Side-chain swaps in a minibinder for a GrpB family protein

The starting design was a helical minibinder of 81 residues that had no well-defined seat on its target, a GrpB family protein from the Microgenomates group. All structures and binding outcomes here came from computer prediction, and none was measured experimentally.

Target sequence: MKLKDKYIFRPYNPRFPQLFETEKIRLQKTLGNKVEIEHIGSTAVPGLGGKGVIDISLALPKNEWEATSTKLSALGYKYRPKDPEREDQRLFFMANLPDQELGTRLYHIHLTYPDSPELKKELTFRNYLRTHPQAVDEYAQIKMQAAKEAQKYTTKNEMRDIYGKIKETFIRNILNSANLTSSPSPTAPDYN

Starting design: MSEKAEEMYEIMVAYFMLDYIDEDDELLFNLTNEELEESFKGFLEFYGKGLTEEEKEEVIKNLKKNFYDLKKEYKELIKKR

Co-folded model of the target and the binder:
Amino acid sequence: MKLKDKYIFRPYNPRFPQLFETEKIRLQKTLGNKVEIEHIGSTAVPGLGGKGVIDISLALPKNEWEATSTKLSALGYKYRPKDPEREDQRLFFMANLPDQELGTRLYHIHLTYPDSPELKKELTFRNYLRTHPQAVDEYAQIKMQAAKEAQKYTTKNEMRDIYGKIKETFIRNILNSANLTSSPSPTAPDYN
Amino acid sequence: MSEKAEEMYEIMVAYFMLDYIDEDDELLFNLTNEELEESFKGFLEFYGKGLTEEEKEEVIKNLKKNFYDLKKEYKELIKKR
Repeated sequence: MKLKDKYIFRPYNPRFPQLFETEKIRLQKTLGNKVEIEHIGSTAVPGLGGKGVIDISLALPKNEWEATSTKLSALGYKYRPKDPEREDQRLFFMANLPDQELGTRLYHIHLTYPDSPELKKELTFRNYLRTHPQAVDEYAQIKMQAAKEAQKYTTKNEMRDIYGKIKETFIRNILNSANLTSSPSPTAPDYN
Repeated sequence: MSEKAEEMYEIMVAYFMLDYIDEDDELLFNLTNEELEESFKGFLEFYGKGLTEEEKEEVIKNLKKNFYDLKKEYKELIKKR
């Protein structure tokens, strides 16, 4: 059995919305219709390139998380303790599911609670990029410019700091333009 | 390489090194050499519109050499620990 836990940088694929919708239906069959299910990450924004991972946010009350985790396991999702200190805010799951183009494709589930501030920020950033194609192009150019600027530095820590700061400034400006209180995420969004 | 190709090569070296460092060194070493090449091609398809196909091929050739050597070096390093 071939398992592909790896992901590869690819341009935006117009099939990403269909891949998400197919998985959303499968999740709804098991979790019911009360769960809030959102397509997030780079595959949720037309015109963004990335690693082709389908990132999905699930929002349910915290008292339902244990039962939900069991149901997700039955669907092929494996729990991954990424941030033990933040597990009261989000649980993380990964599945390598069949894919017509790649053989298998990595899906991420971010299980959180309704009205999570971090989910609101992610959706605001996604929605802004979805409705502002010039901002998508600008973000792509900002990433390339940040990489070029980082090359002026000799250590990986310096390069990482400069690259991260330029990206964070752009993301903060987007969140401010959408009238949301900006708080930079400790991890860069998967909008690489 | 032409000036445009050399600039793109340098951008891609920085971009992929920063991406892999920020996420997990394991990602870089979990991709096969063929999968790495596919990632370079995908990046150039999206970001490399100003380059000819010949220039893209030259950029990929140099990237393969850079990153394949890096993978070998890392694997030898972990064997010594």

Each trial made one or more swaps in the parent, meaning the best design up to that point, and was compared with it.

Trial 1 changed I to V at position 21, in the binder's first helix, and was predicted to be harmful. Valine keeps the branched shape of isoleucine with one carbon fewer. Neither version had a reliable placement on the target, so contacts could not explain the decline.

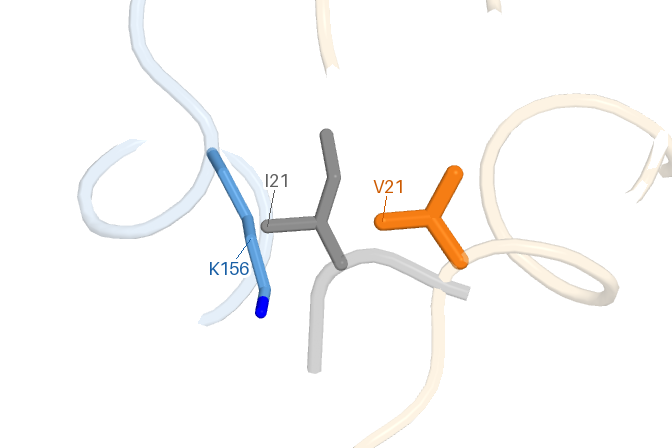
I to V at binder position 21 with target K156, with the old side chain in gray, the new one in orange and the target in blue. These views use one predicted model apiece and draw its polar contacts as dashes; the discussion ignores those that don't recur across predictions.

Trial 2 combined Y to F at position 15, in the first helix, with G to S at position 42, in the third. The pair was predicted to be harmful. One swap removed a hydroxyl and the other added a small polar side chain, but the binder's placement stayed uncertain and their effects could not be separated.

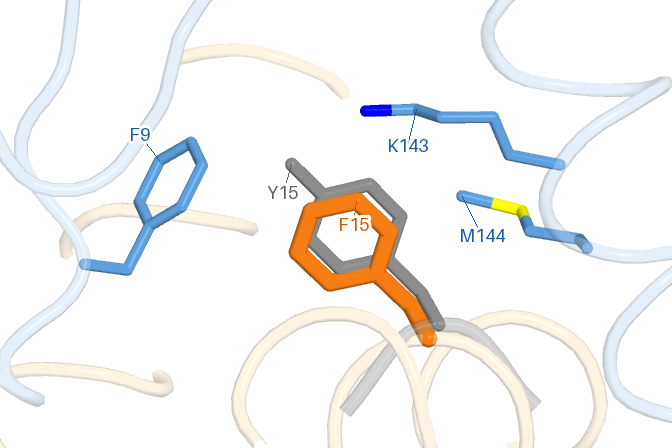
Y to F at binder position 15, with the old binder laid onto the new pose and target F9, K143 and M144 drawn.

In trial 3, L to P at position 18 and S to Y at position 39 were together predicted to be harmful. Proline lacks the backbone NH that a helix uses for hydrogen bonding and may have disturbed the first helix, while tyrosine added bulk to the third. With no dependable pose, neither could be singled out, and the starting design remained the parent.

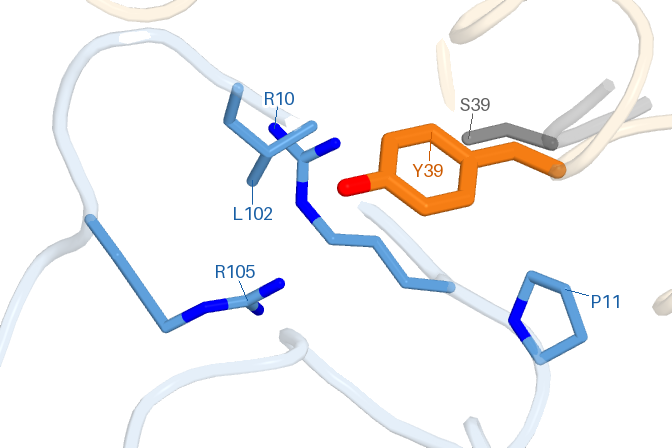
S to Y at binder position 39, with the old binder laid onto the new pose and target R10, P11, L102 and R105 drawn.

Trial 4, M to F at position 8 in the first helix, was predicted to be helpful. The binder now took up a defined position, although the new ring only grazed target M144. So light a contact hardly explained the gain, and the stiffer aromatic side chain may have acted by steadying the binder itself. This design became the parent.

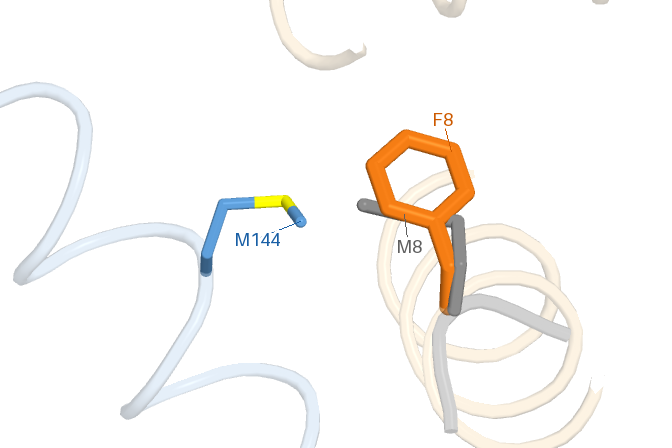
M to F at binder position 8, shown with target M144.

Trial 5 swapped G to L at position 42 and was predicted to be very harmful. The glycine had lain in light contact with target F9 and P11, and with leucine the defined pose was lost. The third helix probably passed too close to this target loop to make room for a large side chain.

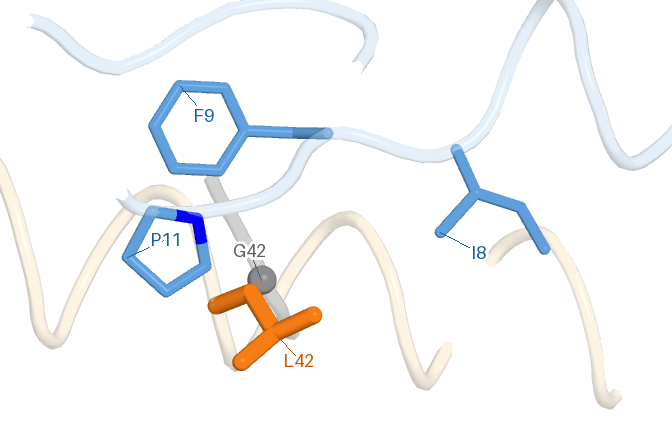
G to L at binder position 42, shown with target I8, F9 and P11.

In trial 6, D to L at position 22 was predicted to be strongly harmful. This aspartate in the first helix had formed a salt bridge with target R160, and the leucine variant had no settled position. A hydrocarbon side chain cannot pair with arginine's charge, which was a likely reason for the loss.

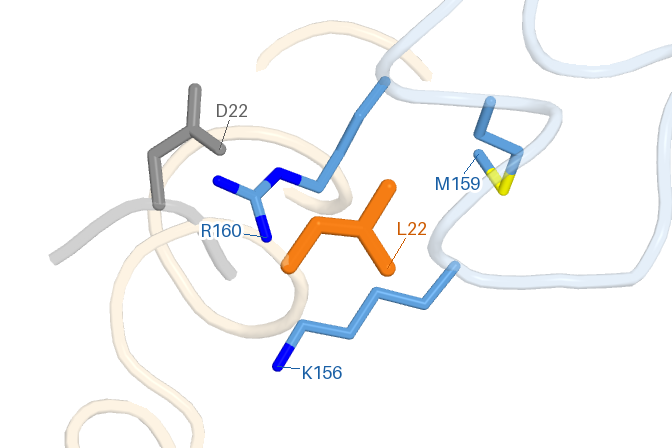
D to L at binder position 22, with the variant laid onto the earlier design's pose and target K156, M159 and R160 drawn.

Trial 7 made D to E at position 19 and L to F at position 28, a combination predicted to be helpful. In the first helix, D19 had packed against target K51 and formed a salt bridge with it. E19 kept both and added a backbone hydrogen bond to K51, a salt bridge to target K167, and packing and a hydrogen bond with target Y163. Nearby, binder D22 gained packing on target R160, while binder E23 lost its packing on K51.

Position 28, in the second helix, had no consistent contact with the target before or after. Glutamate's longer reach was therefore the more visible explanation, but neither swap was tried alone. Both were carried into the new parent.

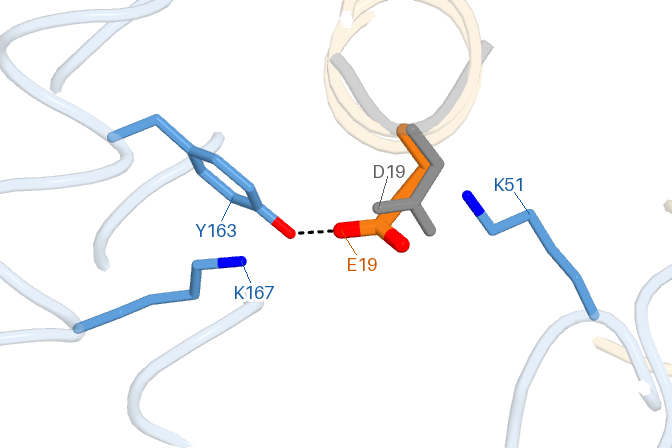
D to E at binder position 19, shown with target K51, Y163 and K167.

Trial 8 changed Y to F at position 20, in the first helix, and was predicted to be harmless. The tyrosine had packed on target Y7 and hydrogen-bonded to its backbone. Phenylalanine gave up that bond but packed on target I8, F9 and K51 as well as Y7. Elsewhere, binder Y15 and L18 lost contact with target A147 and A150 respectively, and binder E23 traded its salt bridge with target K82 for a backbone hydrogen bond. The changes appeared to balance, and the parent was kept.

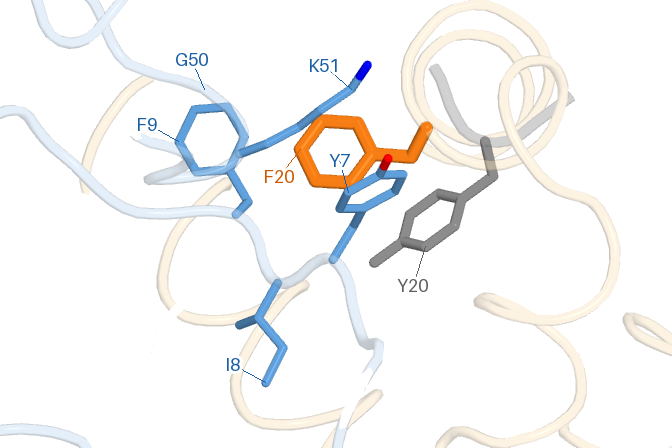
Y to F at binder position 20, shown with target Y7, I8, F9, G50 and K51.

For trial 9, L to D at position 27 was predicted to be harmless. The leucine in the second helix had rested on target D5 and Y7, whereas aspartate touched target L3, and binder Y15, F16 and L18 shifted their packing. This spot by the target's N-terminal stretch seemed not to need a hydrophobic residue. With no gain, the swap was left behind.

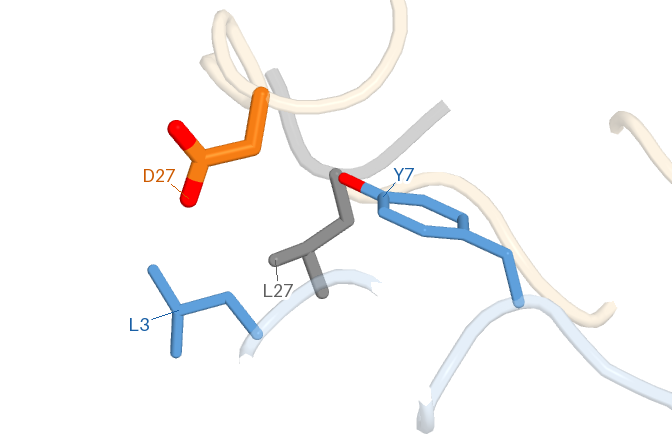
L to D at binder position 27, with the old binder laid onto the new pose and target L3 and Y7 drawn.

Trial 10 tested E to T at position 35, in the third helix, and it was predicted to be harmless. The glutamate had packed on target K6 and I8 and formed a salt bridge with K6. Threonine kept only the I8 contact, and binder E19 also lost its salt bridge with target K51 amid some repacking along the first helix. Exposed salt bridges compete with water and often contribute little, which may have been the case here. The parent stood.

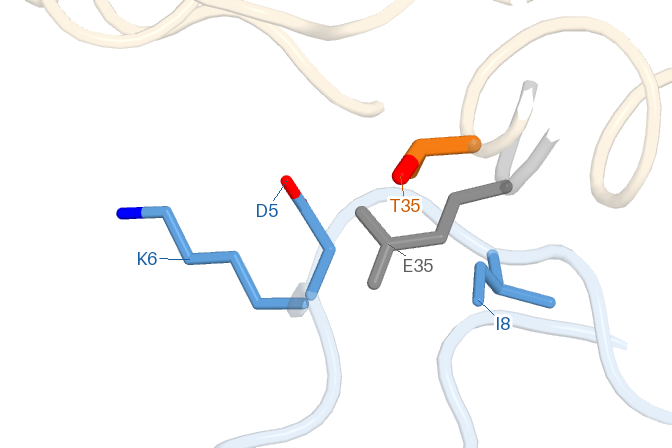
E to T at binder position 35, shown with target D5, K6 and I8.

In trial 11, F to S at position 46 was predicted to be harmless. This ring in the third helix had lain against target F9, the loop residues G47, L48 and G49, and A140. Serine touched only F9. Binder Y47 gained a hydrogen bond to target K143, but binder Y15, E19 and E23 lost contacts, so the interface did not readily explain the even result. The ring's packing was apparently dispensable, though the swap was not kept.

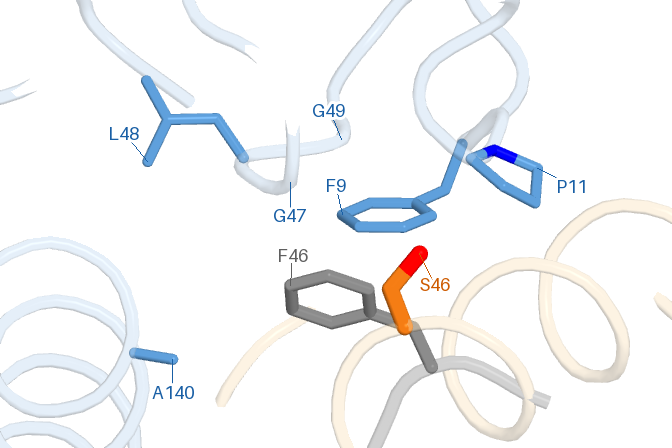
F to S at binder position 46, shown with target F9, P11, G47, L48, G49 and A140.

Trial 12, F to Y at position 46, was predicted to be helpful. Tyrosine kept most of the earlier packing, added target P11, and hydrogen-bonded to the backbone of target G47 and G49. Since phenylalanine and serine had fared alike, the benefit probably came from a hydroxyl held far enough out to reach that loop. Binder R81 also gained a backbone hydrogen bond to target T155, while binder D22 lost its packing on target R160 and binder E23 its hydrogen bond to target Y7. This variant became the parent.

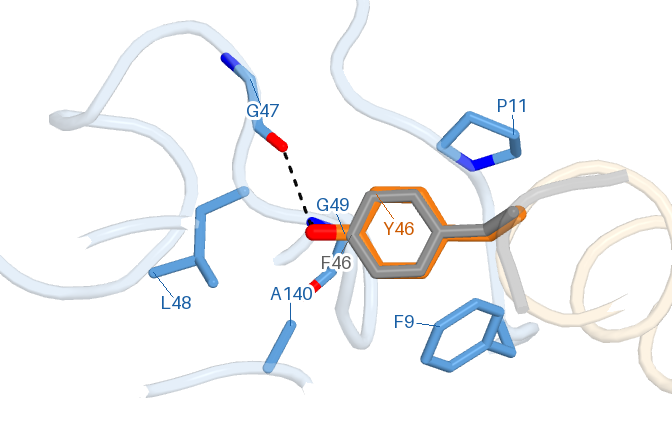
F to Y at binder position 46, shown with target F9, P11, G47, L48, G49 and A140.

Trial 13 made Y to F at position 15 on its own, and the swap was predicted to be harmless. Both rings packed on target F9, K143 and A147, suggesting that the hydroxyl mattered little. Binder E19 lost its packing on target K51, and binder R81 lost its bond to target T155 and came near the like charge of target K156. The result cast suspicion on the serine at position 42 in trial 2, although that trial had a different parent. Tyrosine was retained.

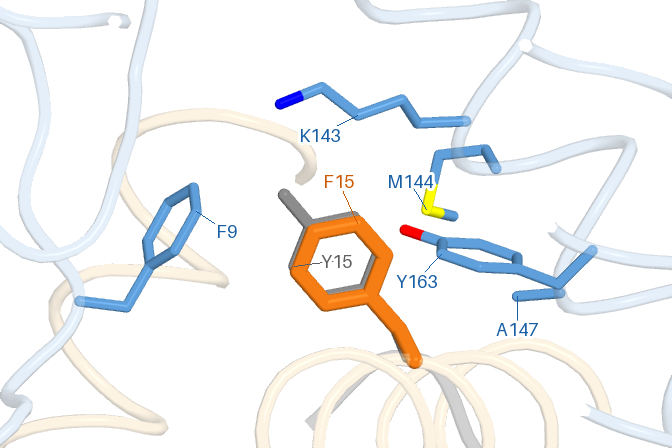
Y to F at binder position 15, shown with target F9, K143, M144, A147 and Y163.

In trial 14, F to L at position 8 was predicted to be harmful. Leucine brushed target M144 just as phenylalanine had, and the losses lay elsewhere: binder D25's salt bridge with target K156, binder N30's packing on target K4, and binder R81's bond to target T155. Phenylalanine had now outdone both methionine and leucine, perhaps because its ring helped set the binder's shape. It stayed in place.

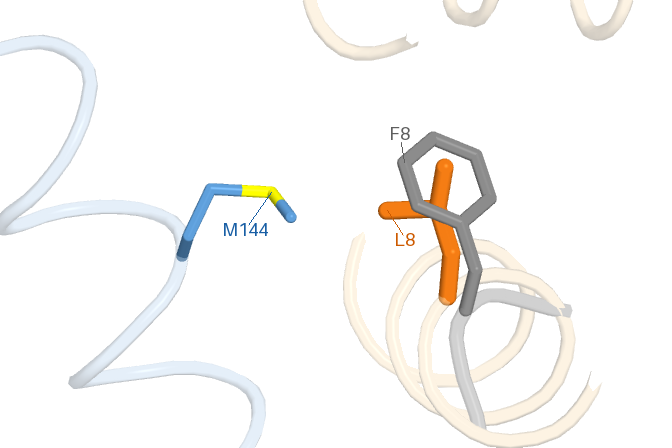
F to L at binder position 8, shown with target M144.

Trial 15 paired L to Y at position 18 with E to S at position 23, both in the first helix, and was predicted to be very harmful. L18 had nestled against target A147, A150, M159 and Y163. Tyrosine lost both alanines and lay on M159, R160 and Y163, as though too large for the original spot. E23 had packed on target Y7 and formed salt bridges with target K51 and K82, whereas serine made only hydrogen bonds with those lysines. Binder R81's bond to target T155 also disappeared. Either swap could have caused the drop, and neither was kept.

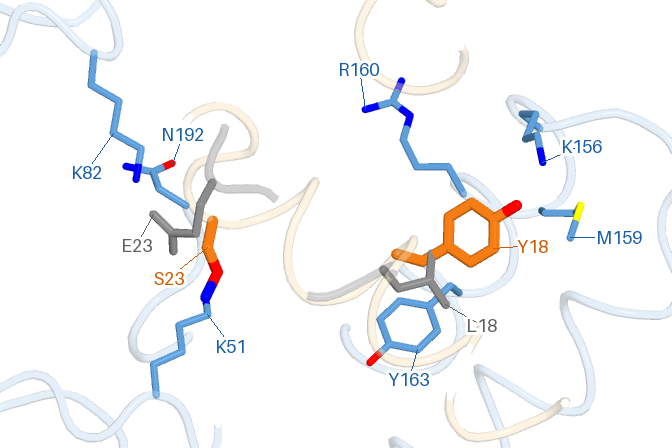
L to Y at binder position 18 and E to S at position 23, shown with target K51, K82, K156, M159, R160, Y163 and N192.

The best design overall came from trial 12. It carried M to F at position 8, D to E at position 19, L to F at position 28 and F to Y at position 46. It was predicted to be far better than the starting design, with a confidently modelled interface.

Final design: MSEKAEEFYEIMVAYFMLEYIDEDDELFFNLTNEELEESFKGFLEYYGKGLTEEEKEEVIKNLKKNFYDLKKEYKELIKKR

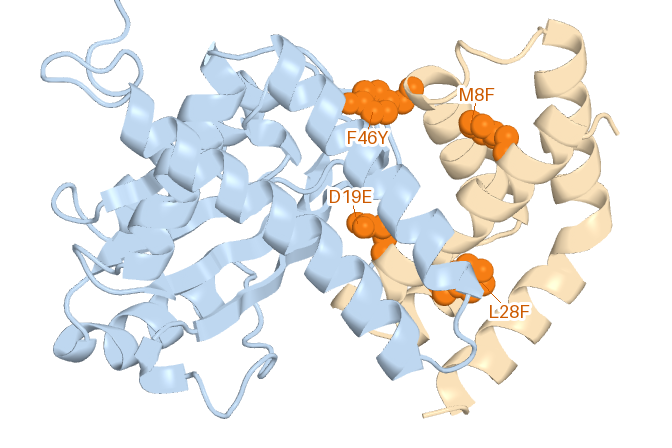
The whole final complex, with the target in pale blue, the binder in pale orange and the side chains that differ from the start as orange spheres.

For this target, the predictions favored a first helix that offered acidic side chains to a group of lysines and arginines. In the final model, binder E19 paired with target K51 and K167, binder D22 with K167, and binder E23 with K51 and K82. Alongside them, binder L18 and an aromatic ring at position 15 covered the patch around target A147. The evidence for keeping an acid was most direct at position 22, since positions 18, 19 and 23 were changed only in pairs. Phenylalanine was preferred at position 8 despite its slight contact.

On the third helix, the predictions favored tyrosine at position 46, reaching the backbone of target G47 and G49, and glycine at position 42, close to target F9 and P11. Binder positions 20, 27 and 35 tolerated the swaps tried. They argued against bulk at position 42, a hydrophobic replacement at position 22 and leucine at position 8, and more tentatively against proline or tyrosine at position 18 and loss of the charge at position 23.